# Fitting a minibinder to MoaC

How can one small protein cover oily side chains without burying the charges beside them? That is the problem at this site on MoaC, the bacterial cyclic pyranopterin monophosphate synthase, where nonpolar helix residues lie among lysines next to a loop.

Target sequence: MNELTHVTDEGDLSMVDISSKSITQRKAIAKGSIFLKESTIDLIEKALVKKGDVFTVSKIAGIMATKKTADVIPLCHPISISHADIALELDRSQKLIKCTATVSTTGKTGVEIEALYAVQVTLLTIYDMCKAHDQSMIMTDITLSLKSGGSKSNLSK

Starting binder: DDEDDEDLSEEEKEEKARYEANLALVRNTLEIYRSTDGEGEELAAKMSEDDLKSLAKIFVAYQDPSGKIDYQAIDDAELTPPQRELLALFRQAN

Predicted structure:
């Protein structure tokens, strides 16, 4: 039977009980893109010299977002993040910036929502910094590309 | 001597602009971290304005003509402890 996460058999909202789950190393990778005008890409590249690094600010915002995910998605368990990394790749020919967020923890639940949220905050920060110049930006293709960990009852040794 | 903005060479004007941009970068990053949790608040309480300004100057020294900063090459011995902690965020993001 396919059931909604965080919904009991009686239909009530409840956080999933993870008390019996094993502590394992868990990792998630999420991706997303933002489409922008050629002139906006030019502005971002010039800002490296004159206005501050849009990419660096946006990556830091995304990394910090992994720590606040449970505050925004309230049925998610609070998680101690072991590592968060954000890569931004500019593709001028396709007029997009590709974002990849890699998040890991040692714990009882996965970090797929944290990775997805990190991508969204990173792209939203790019959007916010560029919005006065570009009114046509589209954030798109936000997806989970990897989820790993879980199942093991003991960490080795 | 005294440096008046009107008397600066084009190279000096560009370096000043890079400094101001990097100071904004450092300040904005600290504010993001401050607003996130208690570790950021603790760092912000330790970080002096002189620490921010000197870190921005160090970023200029490690910045190539395209505007990219080589955060990994920065020597920790040049830094105060709060500056090292903030630099770690830049290294993690780059």
């Amino acid at each position: 039977m396919n059931e909604l996460t965080h919904v009991t058999d009686e239909g009530d909202l409840s956080m999933v009980d993870i008390s019996s789950k094993s502590i394992t190393q868990r990792k998630a990778i999420a991706k997303g893109s933002i489409f922008l005008k050629e002139s906006t890409i030019d502005l971002i590249e010039k800002a490296l010299v004159k206005k501050g690094d849009v990419f660096t600010v946006s990556k830091i915002a995304g990394i910090m977002a992994t720590k606040k995910t449970a505050d925004v998605i309230p049925l998610c368990h609070p998680i101690s993040i072991s590592h968060a990394d954000i890569a931004l790749e500019l593709d001028r020919s396709q007029k997009l910036i590709k974002c990849t967020a890699t998040v890991s923890t040692t714990g009882k639940t996965g970090v797929e929502i944290e990775a997805l949220y990190a991508v969204q905050v990173t792209l939203l920060t790019i959007y916010d910094m560029c919005k006065a110049h570009d009114q046509s930006m589209i954030m798109t293709d936000i997806t989970l590309s990897l989820k790993s960990g879980g199942s093991k009852s003991n960490l080795s040794k | 001597d005294d440096e008046d903005d009107e008397d600066l060479s084009e190279e000096e004007k560009e370096e000043k602009a890079r400094y101001e941009a990097n100071l904004a970068l450092v300040r904005n990053t600290l504010e993001i971290y401050r607003s996130t949790d208690g570790e950021g608040e603790e760092l912000a309480a330790k970080m002096s304005e002189d620490d921010l300004k000197s870190l921005a100057k160090i970023f200029v020294a490690y910045q190539d003509p395209s505007g990219k900063i080589d955060y990994q090459a920065i020597d920790d011995a040049e830094l105060t402890p709060p500056q090292r902690e903030l630099l770690a965020l830049f290294r993690q993001a780059n």

All structures and binding outcomes here are computed predictions, not measurements. Each variant is built on the best design so far, and its substitutions carry forward only if it is predicted to do better.

## I32W

Does I32W favour binding or disfavour it? The prediction disfavours it. In the binder's first helix, I32 rests against target A61 and M64. With tryptophan there, the complex cannot be modelled reliably. The large, rigid ring may not fit the space that isoleucine occupies.

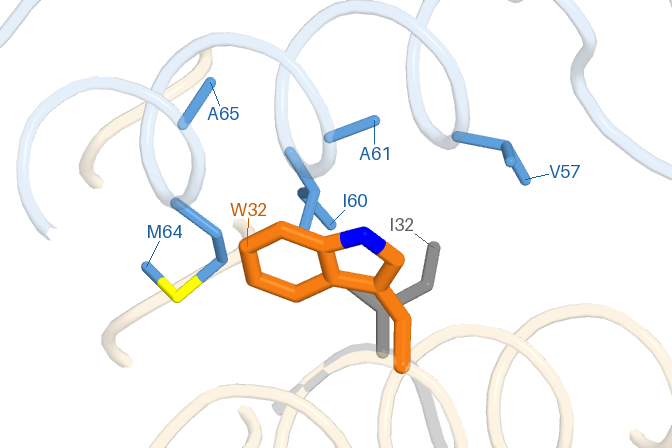
I32W, laid onto the earlier pose near target I60, A61 and M64, with the old side chain gray, the new one orange and target residues blue. Dashes in these pictures mark polar contacts in a single prediction; the text counts only contacts that most of the models share.

## A17L and A21L

True or false: the A17L/A21L variant would outperform the best design so far. False, it is predicted to underperform. Both alanines sit in the first helix, A17 grazing target K50 and A21 lying against K50 and K51. The leucine version has no trustworthy placement. Branched, oily groups may suit this polar loop poorly, though neither substitution can be blamed individually.

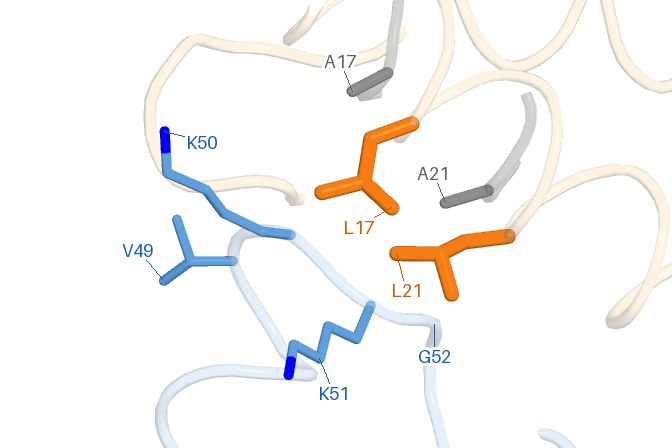
A17L and A21L beside target V49, K50, K51 and G52.

## Y33W and D37Y

Does the Y33W/D37Y version have improved binding? No, predicted binding declines. Binder Y33 leans on target M64, while D37, in the following loop, forms a salt bridge with target K67. Tyrosine cannot supply that negative charge, and tryptophan adds bulk. Either could matter, but the modelled arrangement is too uncertain to tell.

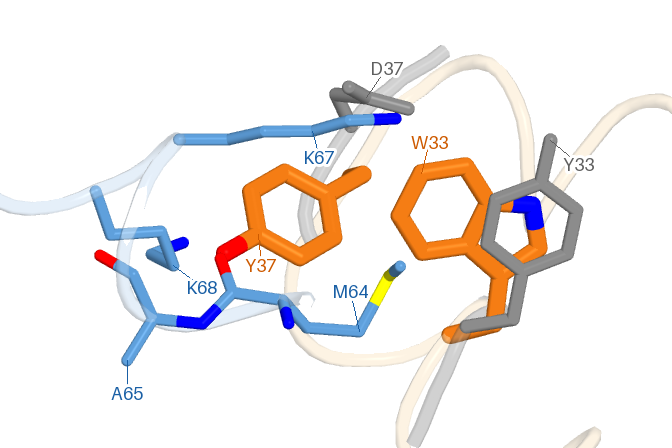
Y33W and D37Y, laid onto the earlier pose near target M64, K67 and K68.

## I32N and Y71K

Do I32N and Y71K hurt or help binding? They are predicted to hurt, and the binder's position becomes uncertain. Asparagine replaces the nonpolar group facing target A61 and M64, while lysine replaces a binder loop tyrosine that only brushes target D53 and T56. A polar amide in an oily spot is a plausible cost, but Y71K may contribute too.

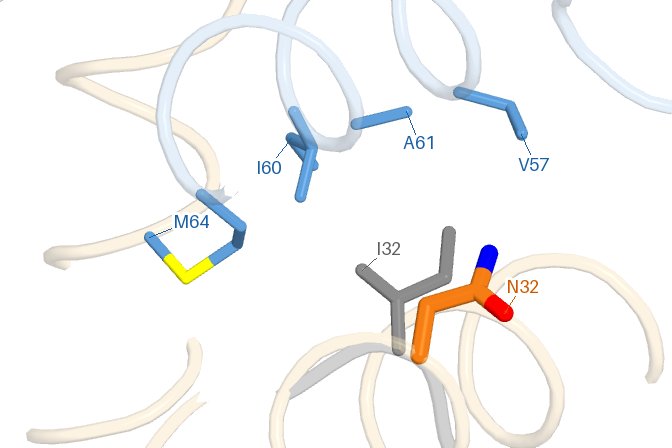
I32N, laid onto the earlier pose near target V57, I60, A61 and M64.

## L25N

Does L25N favour binding or disfavour it? Neither, the prediction suggests. In the first helix, L25 only skims target D53, T56 and V57. Asparagine settles against V57, while binder A17 meets target K50 and binder R18 hydrogen-bonds to the backbone of target V49. These contacts bring no evident net gain, so the starting design stays.

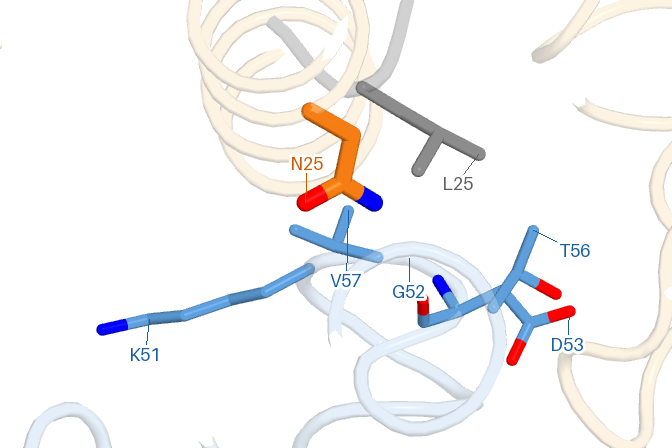
L25N near target D53, T56 and V57.

## A21E

True or false: A21E would outperform the best design so far. False, it is expected to underperform. An acid might seem a natural partner for target K50 and K51, which A21 touches, yet the variant yields no dependable pose. Perhaps glutamate is costly to strip of water here, or is repelled by target D53.

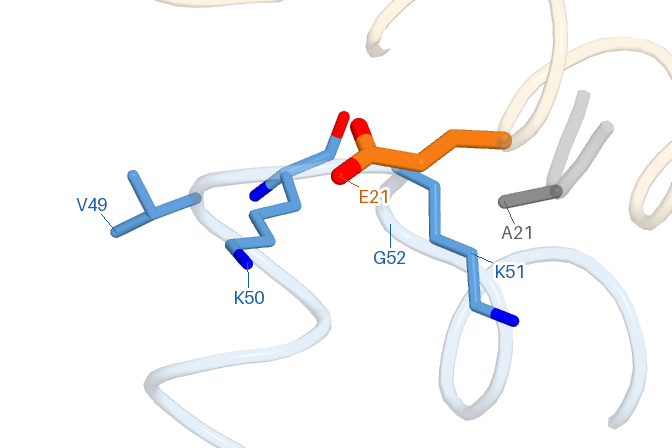
A21E beside target V49, K50, K51 and G52.

## A21Y and L25N

Is binding improved with A21Y and L25N together? Yes, predicted binding improves greatly, and both carry forward.

Where A21 met target K50 and K51, Y21 lies against A47, G52 and D53. N25 contacts G52 and D53 too, and both new residues hydrogen-bond to the backbone of D53. Further along the binder helix, A24 now touches target K51 and N28 bonds to its backbone, although binder Q63 loses its bond to the backbone of target L48.

Tyrosine offers a flat ring and a hydrogen-bonding group, a combination that leucine and glutamate lack and that may suit this loop. Since L25N alone made no clear difference, the gain appears to need Y21, possibly in partnership with N25.

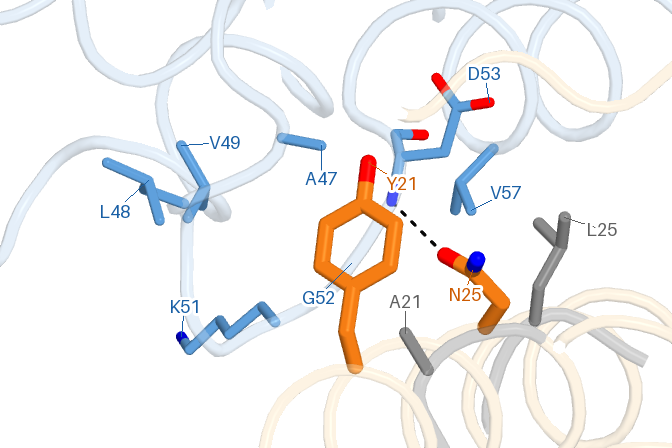
A21Y and L25N with target A47, V49, K51, G52 and D53.

## T29V

Does T29V hurt or help? It helps predicted binding and is kept. Both residues touch target I60 from the first helix, but valine has a methyl where threonine has a hydroxyl, probably a better match for an oily neighbour. Binder I32 also gains contact with I60, while binder F90 loses it.

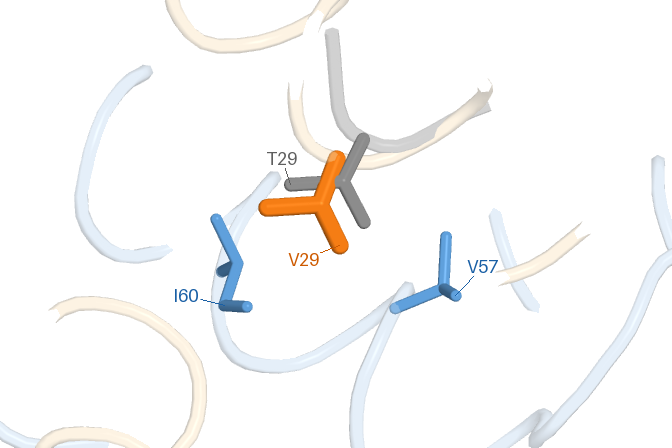
T29V beside target V57 and I60.

## E15A

Does E15A favour binding or disfavour it? Neither, according to the model. This position in the first helix makes no lasting contact with the target as glutamate or alanine, which fits the tie. E15 stays for now.

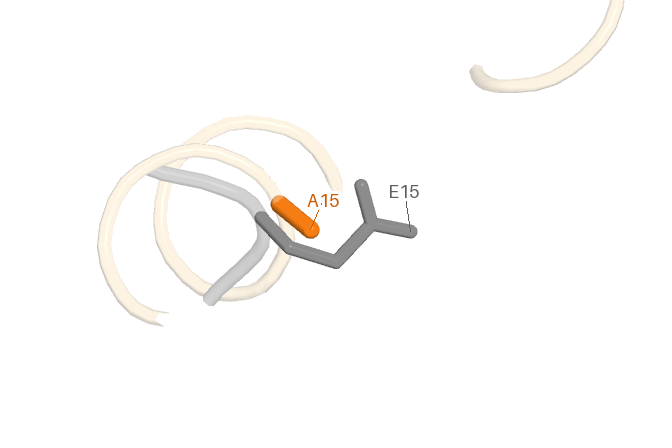
E15A, with no target residue close enough to draw.

## A24M, V29S, T36I and L89R

True or false: combining A24M, V29S, T36I and L89R would outperform the best design so far. False, it is predicted to fall far behind, with no reliable pose.

Beforehand, A24 touches target K51, V29 touches I60, T36 touches M64 and K68, and L89, in the binder's fourth helix, touches M64. Serine and arginine bring polarity to nonpolar contacts, while methionine and isoleucine add bulk. Any of these could contribute.

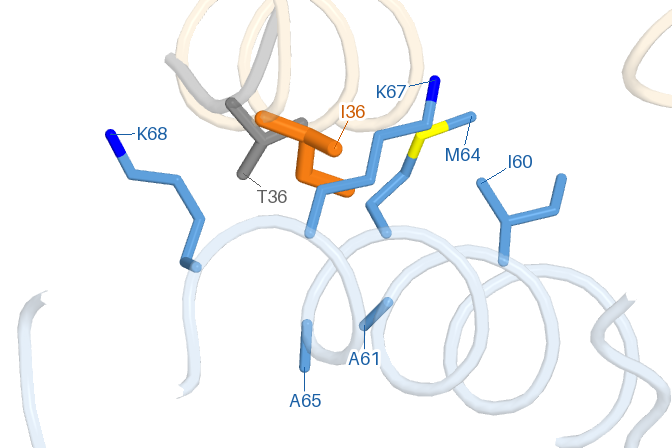
T36I, laid onto the earlier pose near target M64, K67 and K68.

## T36F

Does T36F improve binding? No, computed binding declines. At the end of the first helix, phenylalanine keeps threonine's contacts with target M64 and K68 and adds A65. The contacts alone do not explain the decline, though a large ring may sit awkwardly at this lysine-lined edge.

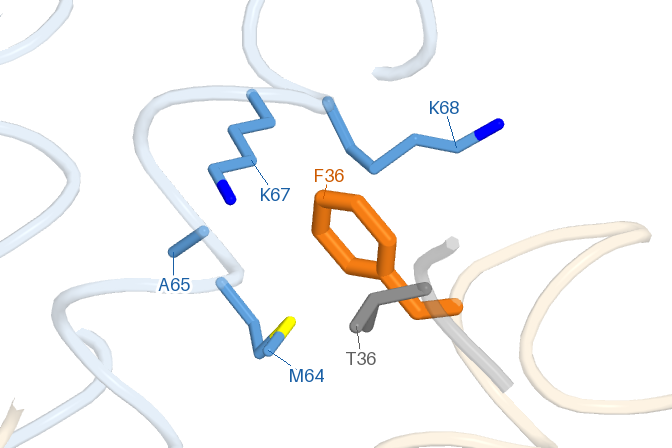
T36F with target M64, A65, K67 and K68.

## Q92S

Does Q92S hurt or help? Neither, in the prediction. From the fourth helix, Q92 rests on target I63, which the shorter serine scarcely reaches. That contact seems to be worth little, and the best design so far is unchanged.

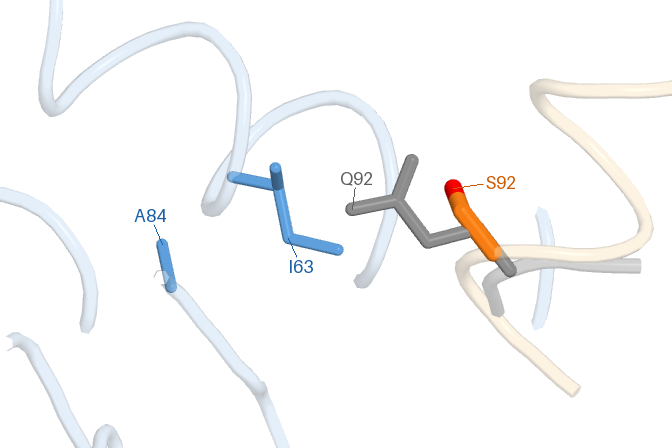
Q92S near target I63 and A84.

## A24N and L89I

Do A24N and L89I favour binding or disfavour it? Neither, it seems: the prediction is about level, so they are not adopted here.

N24 keeps alanine's contact with target K51 and adds a hydrogen bond to the backbone of K50. I89 rests on target I60, whereas leucine met M64. Binder Y21, Y33 and T36 gain contacts with target V49, I60 and K67 respectively, but binder Q92 and A93 stop resting on target I63 and K59. The gains and losses may cancel.

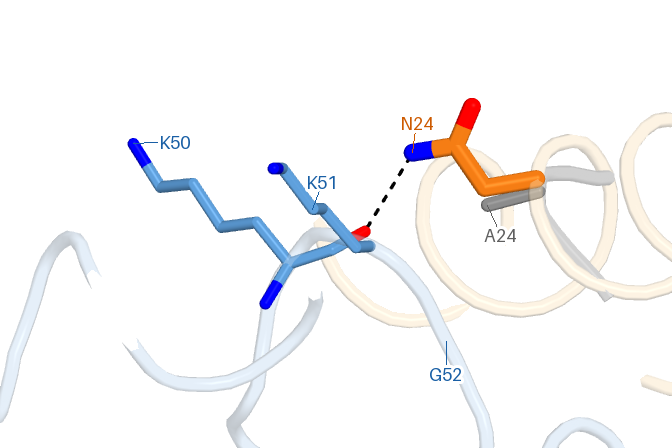
A24N beside target K50, K51 and G52.

## S35V and L89S

True or false: S35V with L89S would outperform the best design so far. False, it is predicted to do much worse.

Position 35, in the first helix, only brushes target K68 as either residue. S89 meets target I60 in place of M64. Binder Q92 gains a hydrogen bond to the backbone of target A84, and binder A24 loses target K51. Trading leucine for a small polar group may leave the oily patch poorly covered, although valine is also less comfortable in helices than many residues and could share the blame.

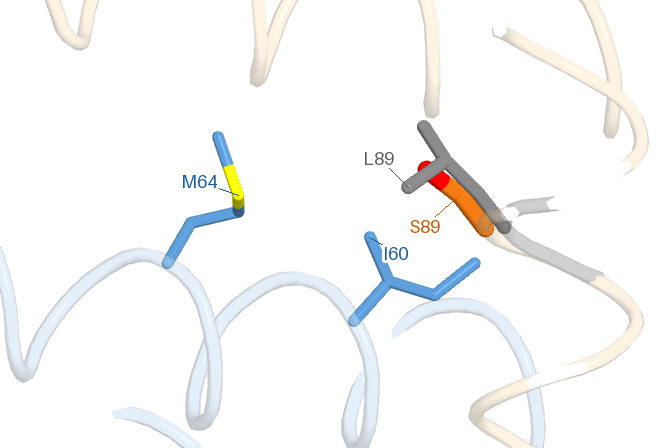
L89S near target I60 and M64.

## E15A, A24N, L89I and Q92S

Is binding improved when E15A, A24N, L89I and Q92S come together? Yes, predicted binding improves, and all four are kept.

N24 again bonds to the backbone of target K50, and I89 again shifts from target M64 to I60. A15 stays clear of the target, and S92 gives up glutamine's contact with I63. Binder Y21, Y33 and T36 pick up target V49, I60 and K67, while binder A93 no longer rests on K59.

These substitutions made no clear difference in smaller sets. Small benefits may add up, but the contacts do not show which matters most.

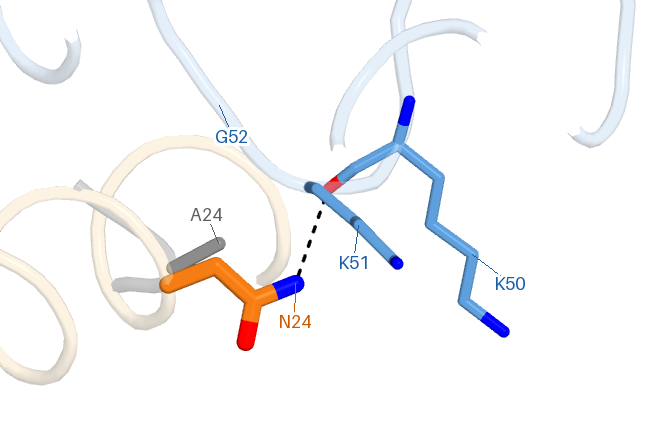
A24N with target K50, K51 and G52.

## N28R and D37A

Do N28R and D37A hurt or help? They are predicted to hurt badly.

R28 keeps asparagine's bond to the backbone of target K51 and its contact with V57, and reaches M129 and a salt bridge with D128. However, it also brings positive charge close to K51. Meanwhile, A37 gives up the salt bridge to target K67, and binder Y33 loses target I60. Repulsion and the lost ion pair may outweigh the new contacts, but their shares cannot be separated.

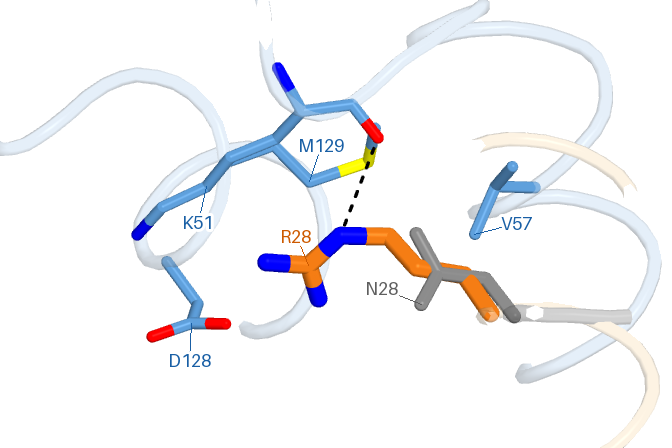
N28R with target K51, V57, D128 and M129.

## I32V and T36F

Do I32V and T36F favour binding or disfavour it? The prediction strongly disfavours them.

V32 still touches target I60 and A61 but no longer reaches M64. F36 retains target M64 and K68 and gains a backbone hydrogen bond with K68, but loses K67. T36F alone cost less on an earlier design, which suggests, without proving, that shortening I32 adds to the penalty.

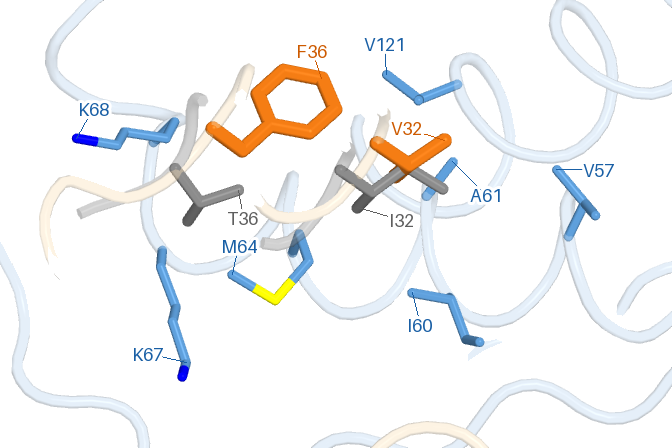
I32V and T36F with target I60, A61, M64, K67 and K68.

## What the target asks of a binder

The best design overall carries E15A, A21Y, A24N, L25N, T29V, L89I and Q92S. Its interface is modelled with confidence, and it is predicted to bind far better than the start.

Final binder: DDEDDEDLSEEEKEAKARYEYNLNNVRNVLEIYRSTDGEGEELAAKMSEDDLKSLAKIFVAYQDPSGKIDYQAIDDAELTPPQRELLAIFRSAN

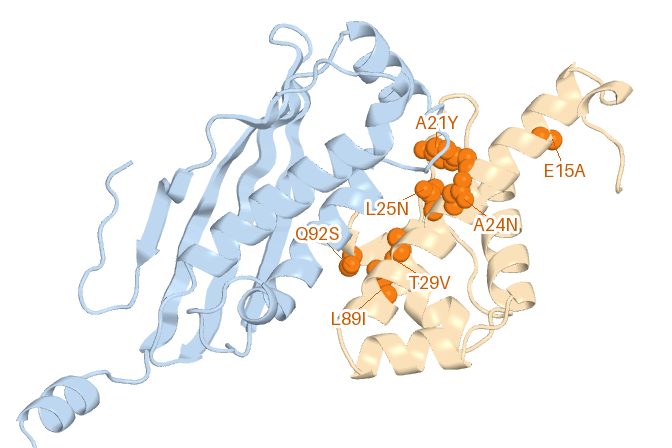
The final complex, with the target pale blue, the binder pale orange and side chains that differ from the start as orange spheres.

Along the target loop from A47 to D53, the predictions favour neutral side chains that can hydrogen-bond to backbone: tyrosine at binder position 21 and asparagines at 24, 25 and 28.

Over target I60, A61 and M64, they favour medium-sized nonpolar groups: binder V29, I32 and I89, with Y33 alongside. At the edge, they favour a small residue at binder 36 and an acid at 37 facing target K67. Binder F90, A93 and N94 complete the modelled interface at target T56, K59 and I60, though they were never varied.

The predictions argue against tryptophan at 32, phenylalanine at 36 and glutamate at 21. More tentatively, since these came with other substitutions, they discourage shortening I32, placing polar groups at 29, 32 or 89, removing the charge at 37, and bringing arginine at 28 close to target K51.